Researcher: The target is a DUF1801 domain-containing protein from Burkholderiales: MTENKTQATAADAAAYLNSIADAARRTDCLALADLMHHATGQPAVMWGSAIVGFGLHRYPLAGGKTGEICAVGFASRAADIVLYGLSASDKTESLMASLGKHKLGKGCIYLKRLTDVDLSVLEQLVVQAFTSKSIKGQWPQATD

The starting minibinder is: MSEKIREFEKFKDRFARLIERLGGKSLSFRIFDLMMEIVELFYRFEEEPSEKILKEIEKLLEELQKEVDKQ

The predicted pose of the binder on its target:
């Protein structure tokens, strides 16, 4: 992934999202992409063939090396929409309690439908997760 | 130098080696899930080092190892 840094643009992400065959899933994923774009100020970027990411983590590796991965994102999977990067800390616990119907995974959140959750709460979760990463200054520098 | 910091360096090296072994192969959802969680724990350790976080990183690296070995 970090070695195969995506060359995808916002247009590539839009094409992918509009290609989702199931109408309900497509509607949900388009709305989710808009929500994450609004919350982060970042364009949608494809990671691999099916992961839609927003923003960038640059994280340190041993020996002064760095890697990159999206800060937050989602994927349309067979059974669920999977949200990445949102289940970070105790700060999110009260928002999670107000989110609506979901399942927690290891470092991710599973949704059946976007209509199952409060979009305002979801947006706050995205803002909090994205801001926490930026404010902590954990971005690796470019001078490697 | 703290033993925790030394162990963290070793885990970062192990993570990098596992990512290198993927070498541009298709990124499975399972591997991506593990990568996102491990990176989050790297940030948390740097903010507030703890043995608890190191144990979580080690467990996730073991899971990532298994998934990479399946490739």

Every structure and binding effect here is a computational prediction, not a measurement.

Round one is E20G+L27S+F32G+E37Y. In the binder's second helix, Phe32 rests on the target's Ile51, Ile69 and Tyr84, and Glu37 grazes its Lys106 and Gly107. Loop residue Leu27 brushes the target's Ile51, while Glu20 in the first helix has no lasting partner.

Modeller: The modelled interaction gets weaker, so the starting design stays. The binder has no reliable placement, leaving no contacts to read. Glycine removes hydrophobic surface and can destabilize helices, but no single swap can be blamed.

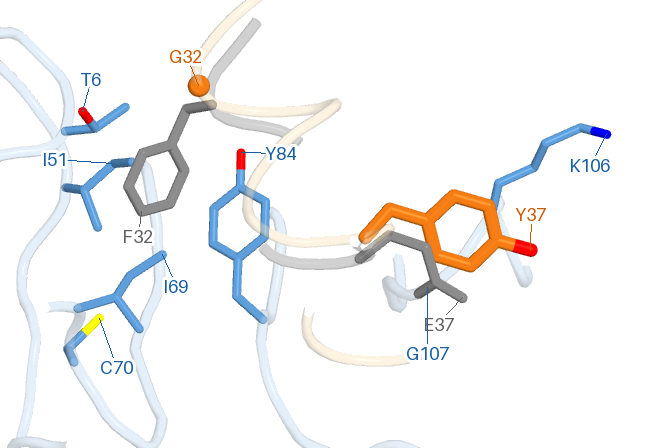
F32G+E37Y near the target's Ile51, Ile69, Tyr84 and Lys106, with old side chains gray, new ones orange and target residues blue. Each close-up shows one of several predicted models, with close polar atoms joined by dashes; only those that persist from model to model count as bonds in the text.

Researcher: What about F29N+E40D+E63R? In the second helix, Phe29 covers the target's Ala50, Ile51, Ala75 and Arg77, while Glu40 meets its Ala88 and salt-bridges its Lys133. Glu63, in the third helix, has no steady contact.

Modeller: This also weakens the modelled interaction. Asn29 only skims the target's Arg77, Asp40 just reaches its Ser87, and Arg63 sits near its like-charged Lys106. The lost salt bridge and the repulsion may both contribute.

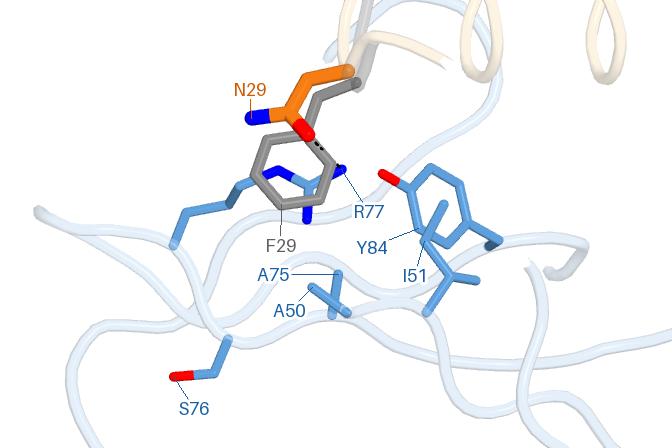
F29N beside the target's Ala50, Ile51, Ala75 and Arg77.

Researcher: And F15Y? Phe15, in the first helix, leans on the target's Tyr59.

Modeller: The modelled interaction is about the same, so the swap is not kept. Tyr15 hydrogen-bonds to the target's Tyr59 and reaches its Leu61. The new bond may merely replace one with water.

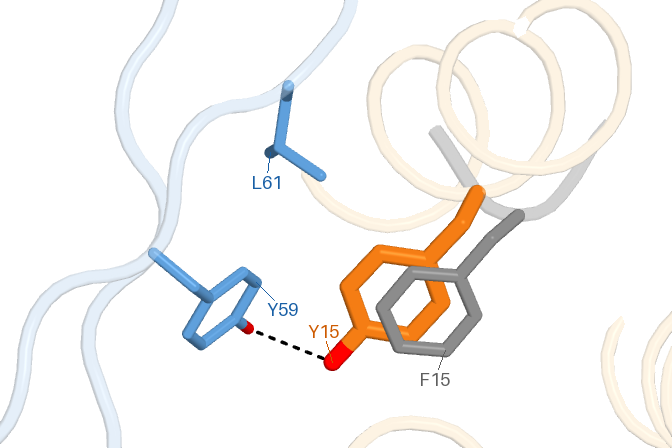
F15Y with the target's Tyr59 and Leu61.

Researcher: Next is Y43L. Late in the second helix, Tyr43 lies against the target's His57 and Tyr59 and hydrogen-bonds to its Arg58 backbone.

Modeller: The modelled interaction gets stronger, making this the current lead. Leu43 gives up the hydrogen bond, keeps both ring contacts and adds the target's Trp139. The binder's Phe42 also reaches the target's Pro60. A compact hydrophobic side chain probably fits better among these rings.

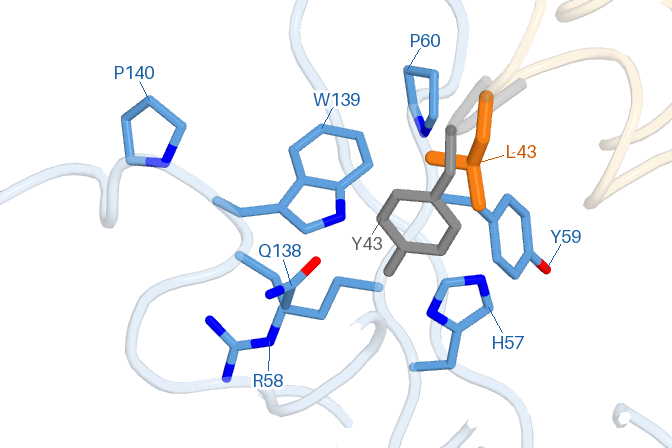
Y43L among the target's His57, Tyr59 and Trp139.

Researcher: How does K12R+F29A+E46Q+L60M fare? Lys12, in the first helix, lies along the target's Pro60, Leu61 and Ala62. Phe29 covers the patch around its Ile51, Glu46 in the second helix touches its Pro60, and Leu60 in the third has no steady partner.

Modeller: It gives a weaker modelled interaction and is dropped. The binder shifts, Ala29 and Gln46 hold no contact, Arg12 grazes the target's Pro60, and Met60 grazes its Lys106. Packing thins in several places, so the cause may be shared.

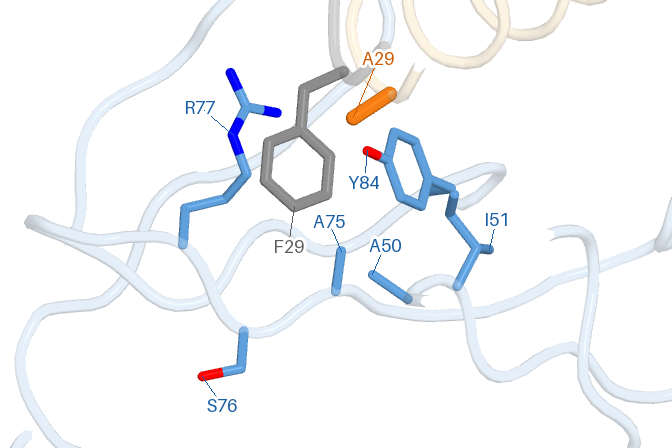
F29A facing the target's Ala50, Ile51, Ala75 and Arg77.

Researcher: Then F32L+D33E+E37M, all in the second helix? Phe32 contacts the target's Ile51, Ile69, Cys70 and Tyr84. Asp33 salt-bridges its Arg77 and hydrogen-bonds to its Tyr84, and Glu37 lies against its Lys106.

Modeller: The modelled interaction gets much stronger, and all three swaps join the current lead. The binder settles differently, with Leu32 only lightly touching the target around Trp47 and Ile51. Glu33 keeps both polar bonds and also rests on the target's Tyr84, while Met37 spreads across its Tyr84, Lys106, Gly107 and Cys108. Longer reach at 33 and a flexible hydrophobic chain at 37 plausibly cover this strand surface better, though neither is isolated.

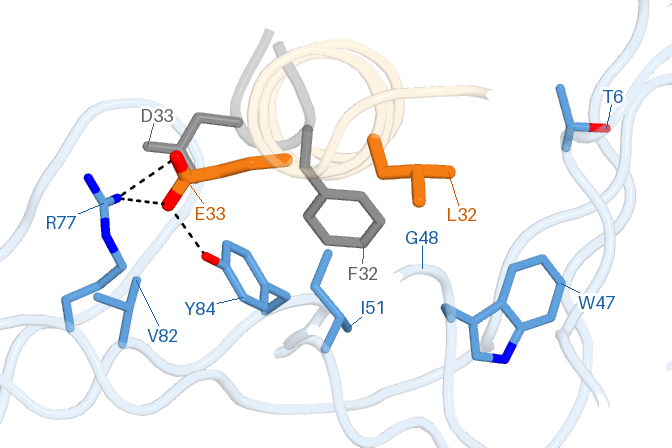
F32L+D33E near the target's Trp47, Ile51, Arg77 and Tyr84.

Researcher: What does E9N do? Glu9, in the first helix, now has no steady partner.

Modeller: The modelled interaction is essentially unchanged, and Glu9 stays. Asn9 finds no partner either, which suggests this position contributes little.

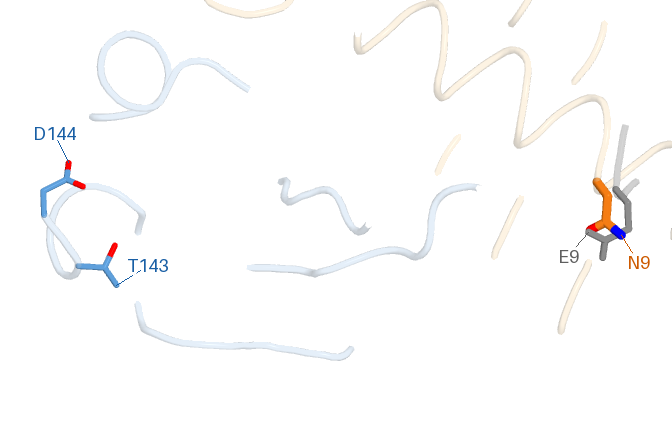
E9N with the target's Thr143 and Asp144.

Researcher: Consider F15D+G24N+M37R+E47Q. Phe15 contacts the target's Tyr59 and Leu61, and Met37 spans its Tyr84 and Lys106 to Cys108. Loop residue Gly24 brushes the target's Thr2, and Glu47, ending the second helix, brushes its Ser89 and Lys91.

Modeller: The modelled interaction holds about level, and nothing is kept. Arg37 still covers the target's Tyr84, Gly107 and Cys108 and hydrogen-bonds to its Lys106 backbone, so arginine's long stem can apparently stand in for methionine. Asp15 grazes the target's Tyr59, Gln47 grazes its Asp90, and Asn24 has no partner. Gains and losses could be cancelling.

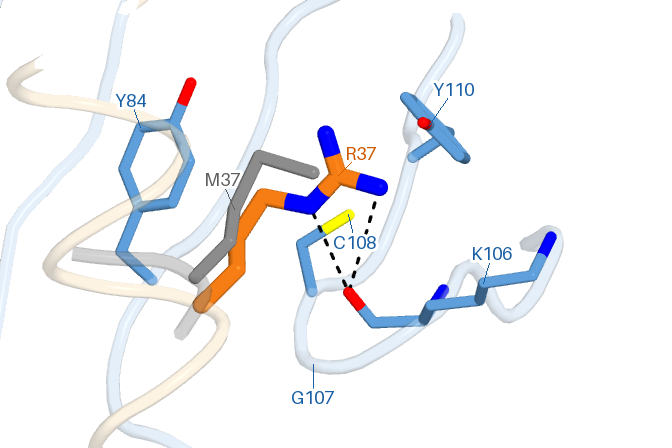
M37R against the target's Tyr84, Lys106, Gly107 and Cys108.

Researcher: And F29M+L32H+E33L+E48V? Phe29 and Leu32 sit by the target's Ile51, Glu33 bonds with its Arg77 and Tyr84, and loop residue Glu48 is near its like-charged Asp90.

Modeller: The modelled interaction gets much weaker, so the set is dropped. No dependable binding arrangement emerges. Leucine at 33 can form neither of glutamate's polar bonds, a plausible cause, though the other swaps may share responsibility.

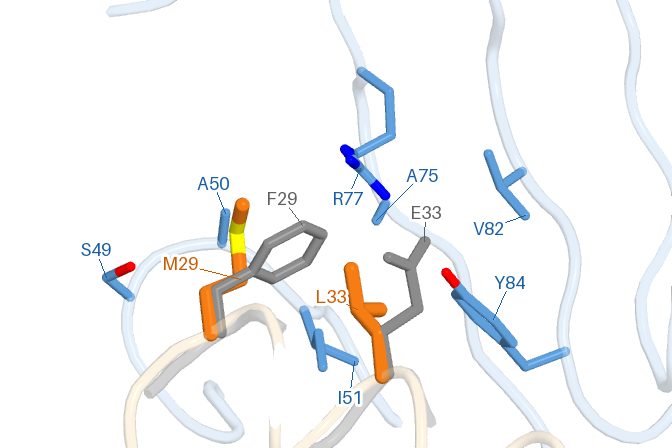
F29M+E33L near the target's Ile51, Arg77 and Tyr84.

Researcher: What about E40W alone? Glu40 nestles against the target's Gly85, Ser87 and Gly107, hydrogen-bonds to the side chain and backbone of its Ser87, and salt-bridges its Lys133.

Modeller: The modelled interaction weakens sharply, and Glu40 stays. Trp40 touches the target's Gly85, Gly107, Ala129 and Lys133 and still bonds to its Ser87, but the salt bridge and backbone bond are gone. The site seems to prefer an acid, and one long enough, since Asp40 also lost that bridge.

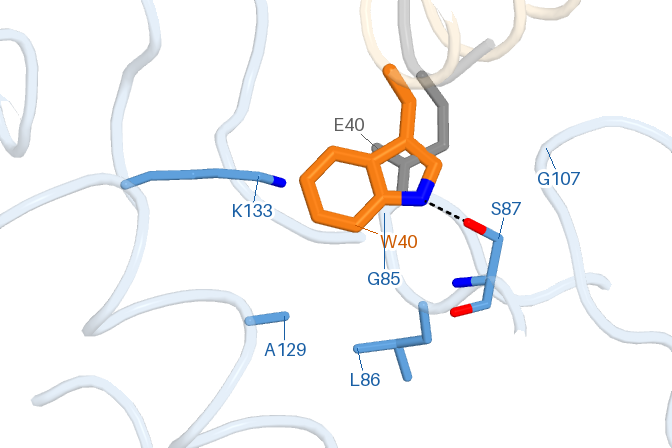
E40W beside the target's Gly85, Ser87, Gly107 and Lys133.

Researcher: Now F29L+E48K+L60M. Phe29 covers the target's Ala50, Ile51, Ala75 and Arg77, Glu48 is near its Asp90, and Leu60 touches its Lys106.

Modeller: A much weaker modelled interaction rules this set out. Lys48 does salt-bridge the target's Asp90, and Met60 keeps its partner, but Leu29 retains only the target's Ala50 and Ile51. The binder's Met37 loses the target's Tyr84, and its Lys59 loses the target's Lys106. That loosening may matter, but which swap causes it is unclear.

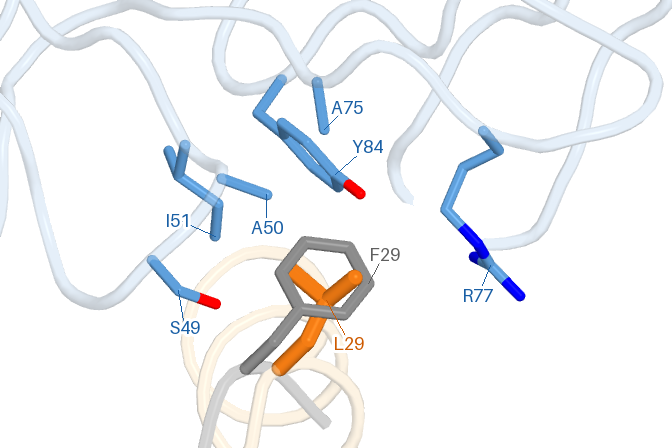
F29L by the target's Ala50, Ile51, Ala75 and Arg77.

Researcher: And E48A, which removes the binder's acid near the target's Asp90?

Modeller: There is no real change in the modelled interaction, so Glu48 remains. Ala48 makes no lasting contact. The repulsion is probably mild, perhaps screened by water.

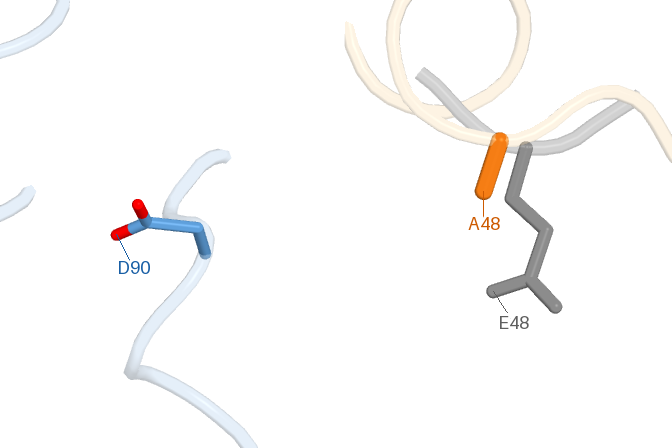
E48A near the target's Asp90.

Researcher: How about E47S? Glu47 lightly touches the target's Ser89 and Lys91.

Modeller: The modelled interaction stays much as it is, as does the current lead. Ser47 skims the target's Asp90, and a hydrogen bond to the target's Ala88 backbone passes from the binder's Arg44 to its Glu40. This helix end looks tolerant.

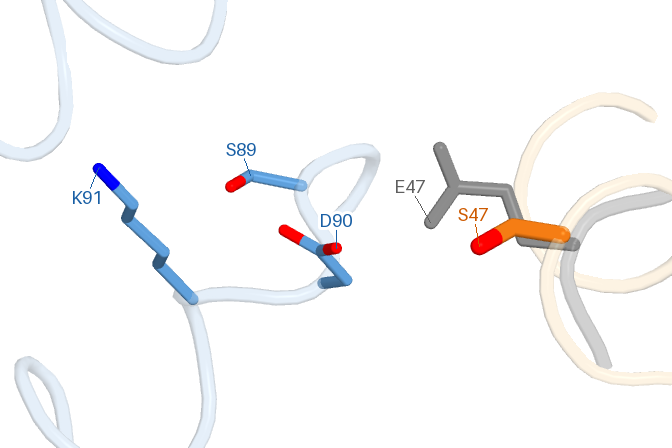
E47S beside the target's Ser89, Asp90 and Lys91.

Researcher: What happens with F29P, replacing the ring over the target's Ala50, Ile51, Ala75 and Arg77?

Modeller: The modelled interaction comes out about even, and Phe29 is retained. Pro29 just brushes the target's Ser49, but the binder's Leu32 settles onto the target's Trp47 and Ile51, possibly compensating. Proline is also often tolerated near a helix's start. So the ring is dispensable here, and its loss alone need not explain the earlier setbacks.

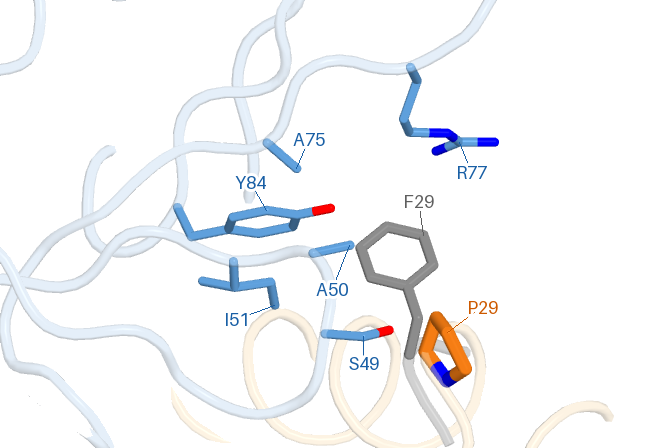
F29P near the target's Ser49, Ala50 and Ile51.

Researcher: Next is F8Y+A16T+M36L+E46Q. In the first helix, Phe8 has no steady partner and Ala16 touches the target's Leu61. In the second, Met36 lies on the target's Ile69, Cys70 and Tyr84, and Glu46 now lacks a partner.

Modeller: This strengthens the modelled interaction and becomes the current lead. Leu36 keeps methionine's partners and adds the target's Ile51. Thr16 contacts the target's Leu61 and Ala62, hydrogen-bonding to the latter's backbone. Gln46 rests on the target's Trp139, which Tyr8 grazes. Fuller central packing and new edge contacts may both help, but the credit cannot be divided.

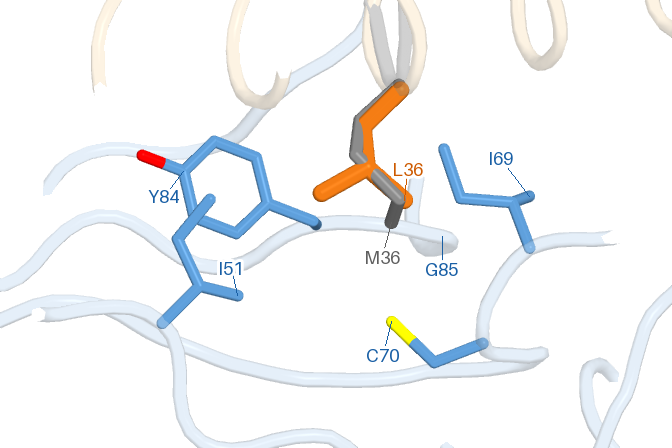
M36L among the target's Ile51, Ile69, Cys70 and Tyr84.

Researcher: And M37W? Met37 lies across the target's Tyr84, Lys106 and Cys108.

Modeller: The modelled interaction gets far weaker, so Met37 stays. Trp37 keeps the target's Tyr84 and Cys108 and trades its Lys106 for Gly107, while the binder's Glu48 loses its contacts with the target's Ser89 and Asp90. That hardly explains so large a drop. A rigid ring may fit poorly where flexible methionine and arginine adapt, consistent with Tyr37 in round one.

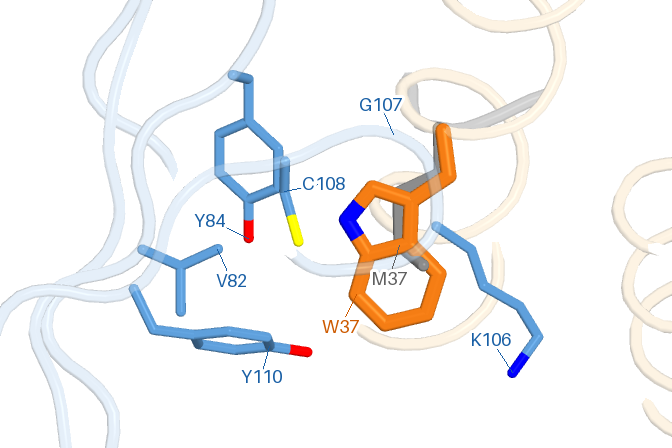
M37W against the target's Tyr84, Lys106, Gly107 and Cys108.

Researcher: Which design is best overall?

Modeller: The one carrying F8Y+A16T+F32L+D33E+M36L+E37M+Y43L+E46Q. Its modelled interaction is much stronger than the starting design's, and its interface is confidently predicted.

Its sequence is: MSEKIREYEKFKDRFTRLIERLGGKSLSFRILELMLMIVELFLRFQEEPSEKILKEIEKLLEELQKEVDKQ

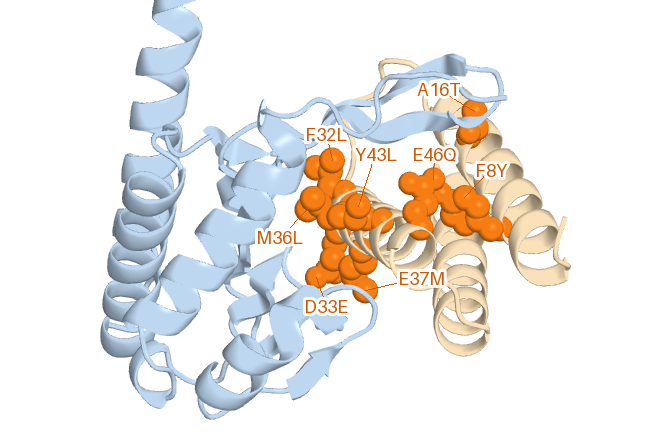
The final complex, with the target pale blue, the binder pale orange and side chains that differ from the start as orange spheres.

Researcher: What does this target want from a binder?

Modeller: The predictions favor an interface carried by the binder's second helix. They favor glutamate at 33 for the target's Arg77 and Tyr84, and at 40 for its Ser87 and Lys133. Between these, they favor leucine at 36 over the target's Ile51, Ile69, Cys70 and Tyr84, and a long, flexible chain at 37 across its Tyr84 and Cys108. Leucine suits 43, beside the target's Trp139, and threonine at 16 can bond to its Ala62 backbone. Of these choices, those at 16, 33 and 36 are supported only in combination.

Binder positions 9, 15, 47 and 48 tolerate some changes, and 29 accepts proline as well as phenylalanine. The predictions argue most clearly against tryptophan at 37 or 40 and, less certainly, against removing the acid at 33, shortening the one at 40, or placing glycine or histidine at 32.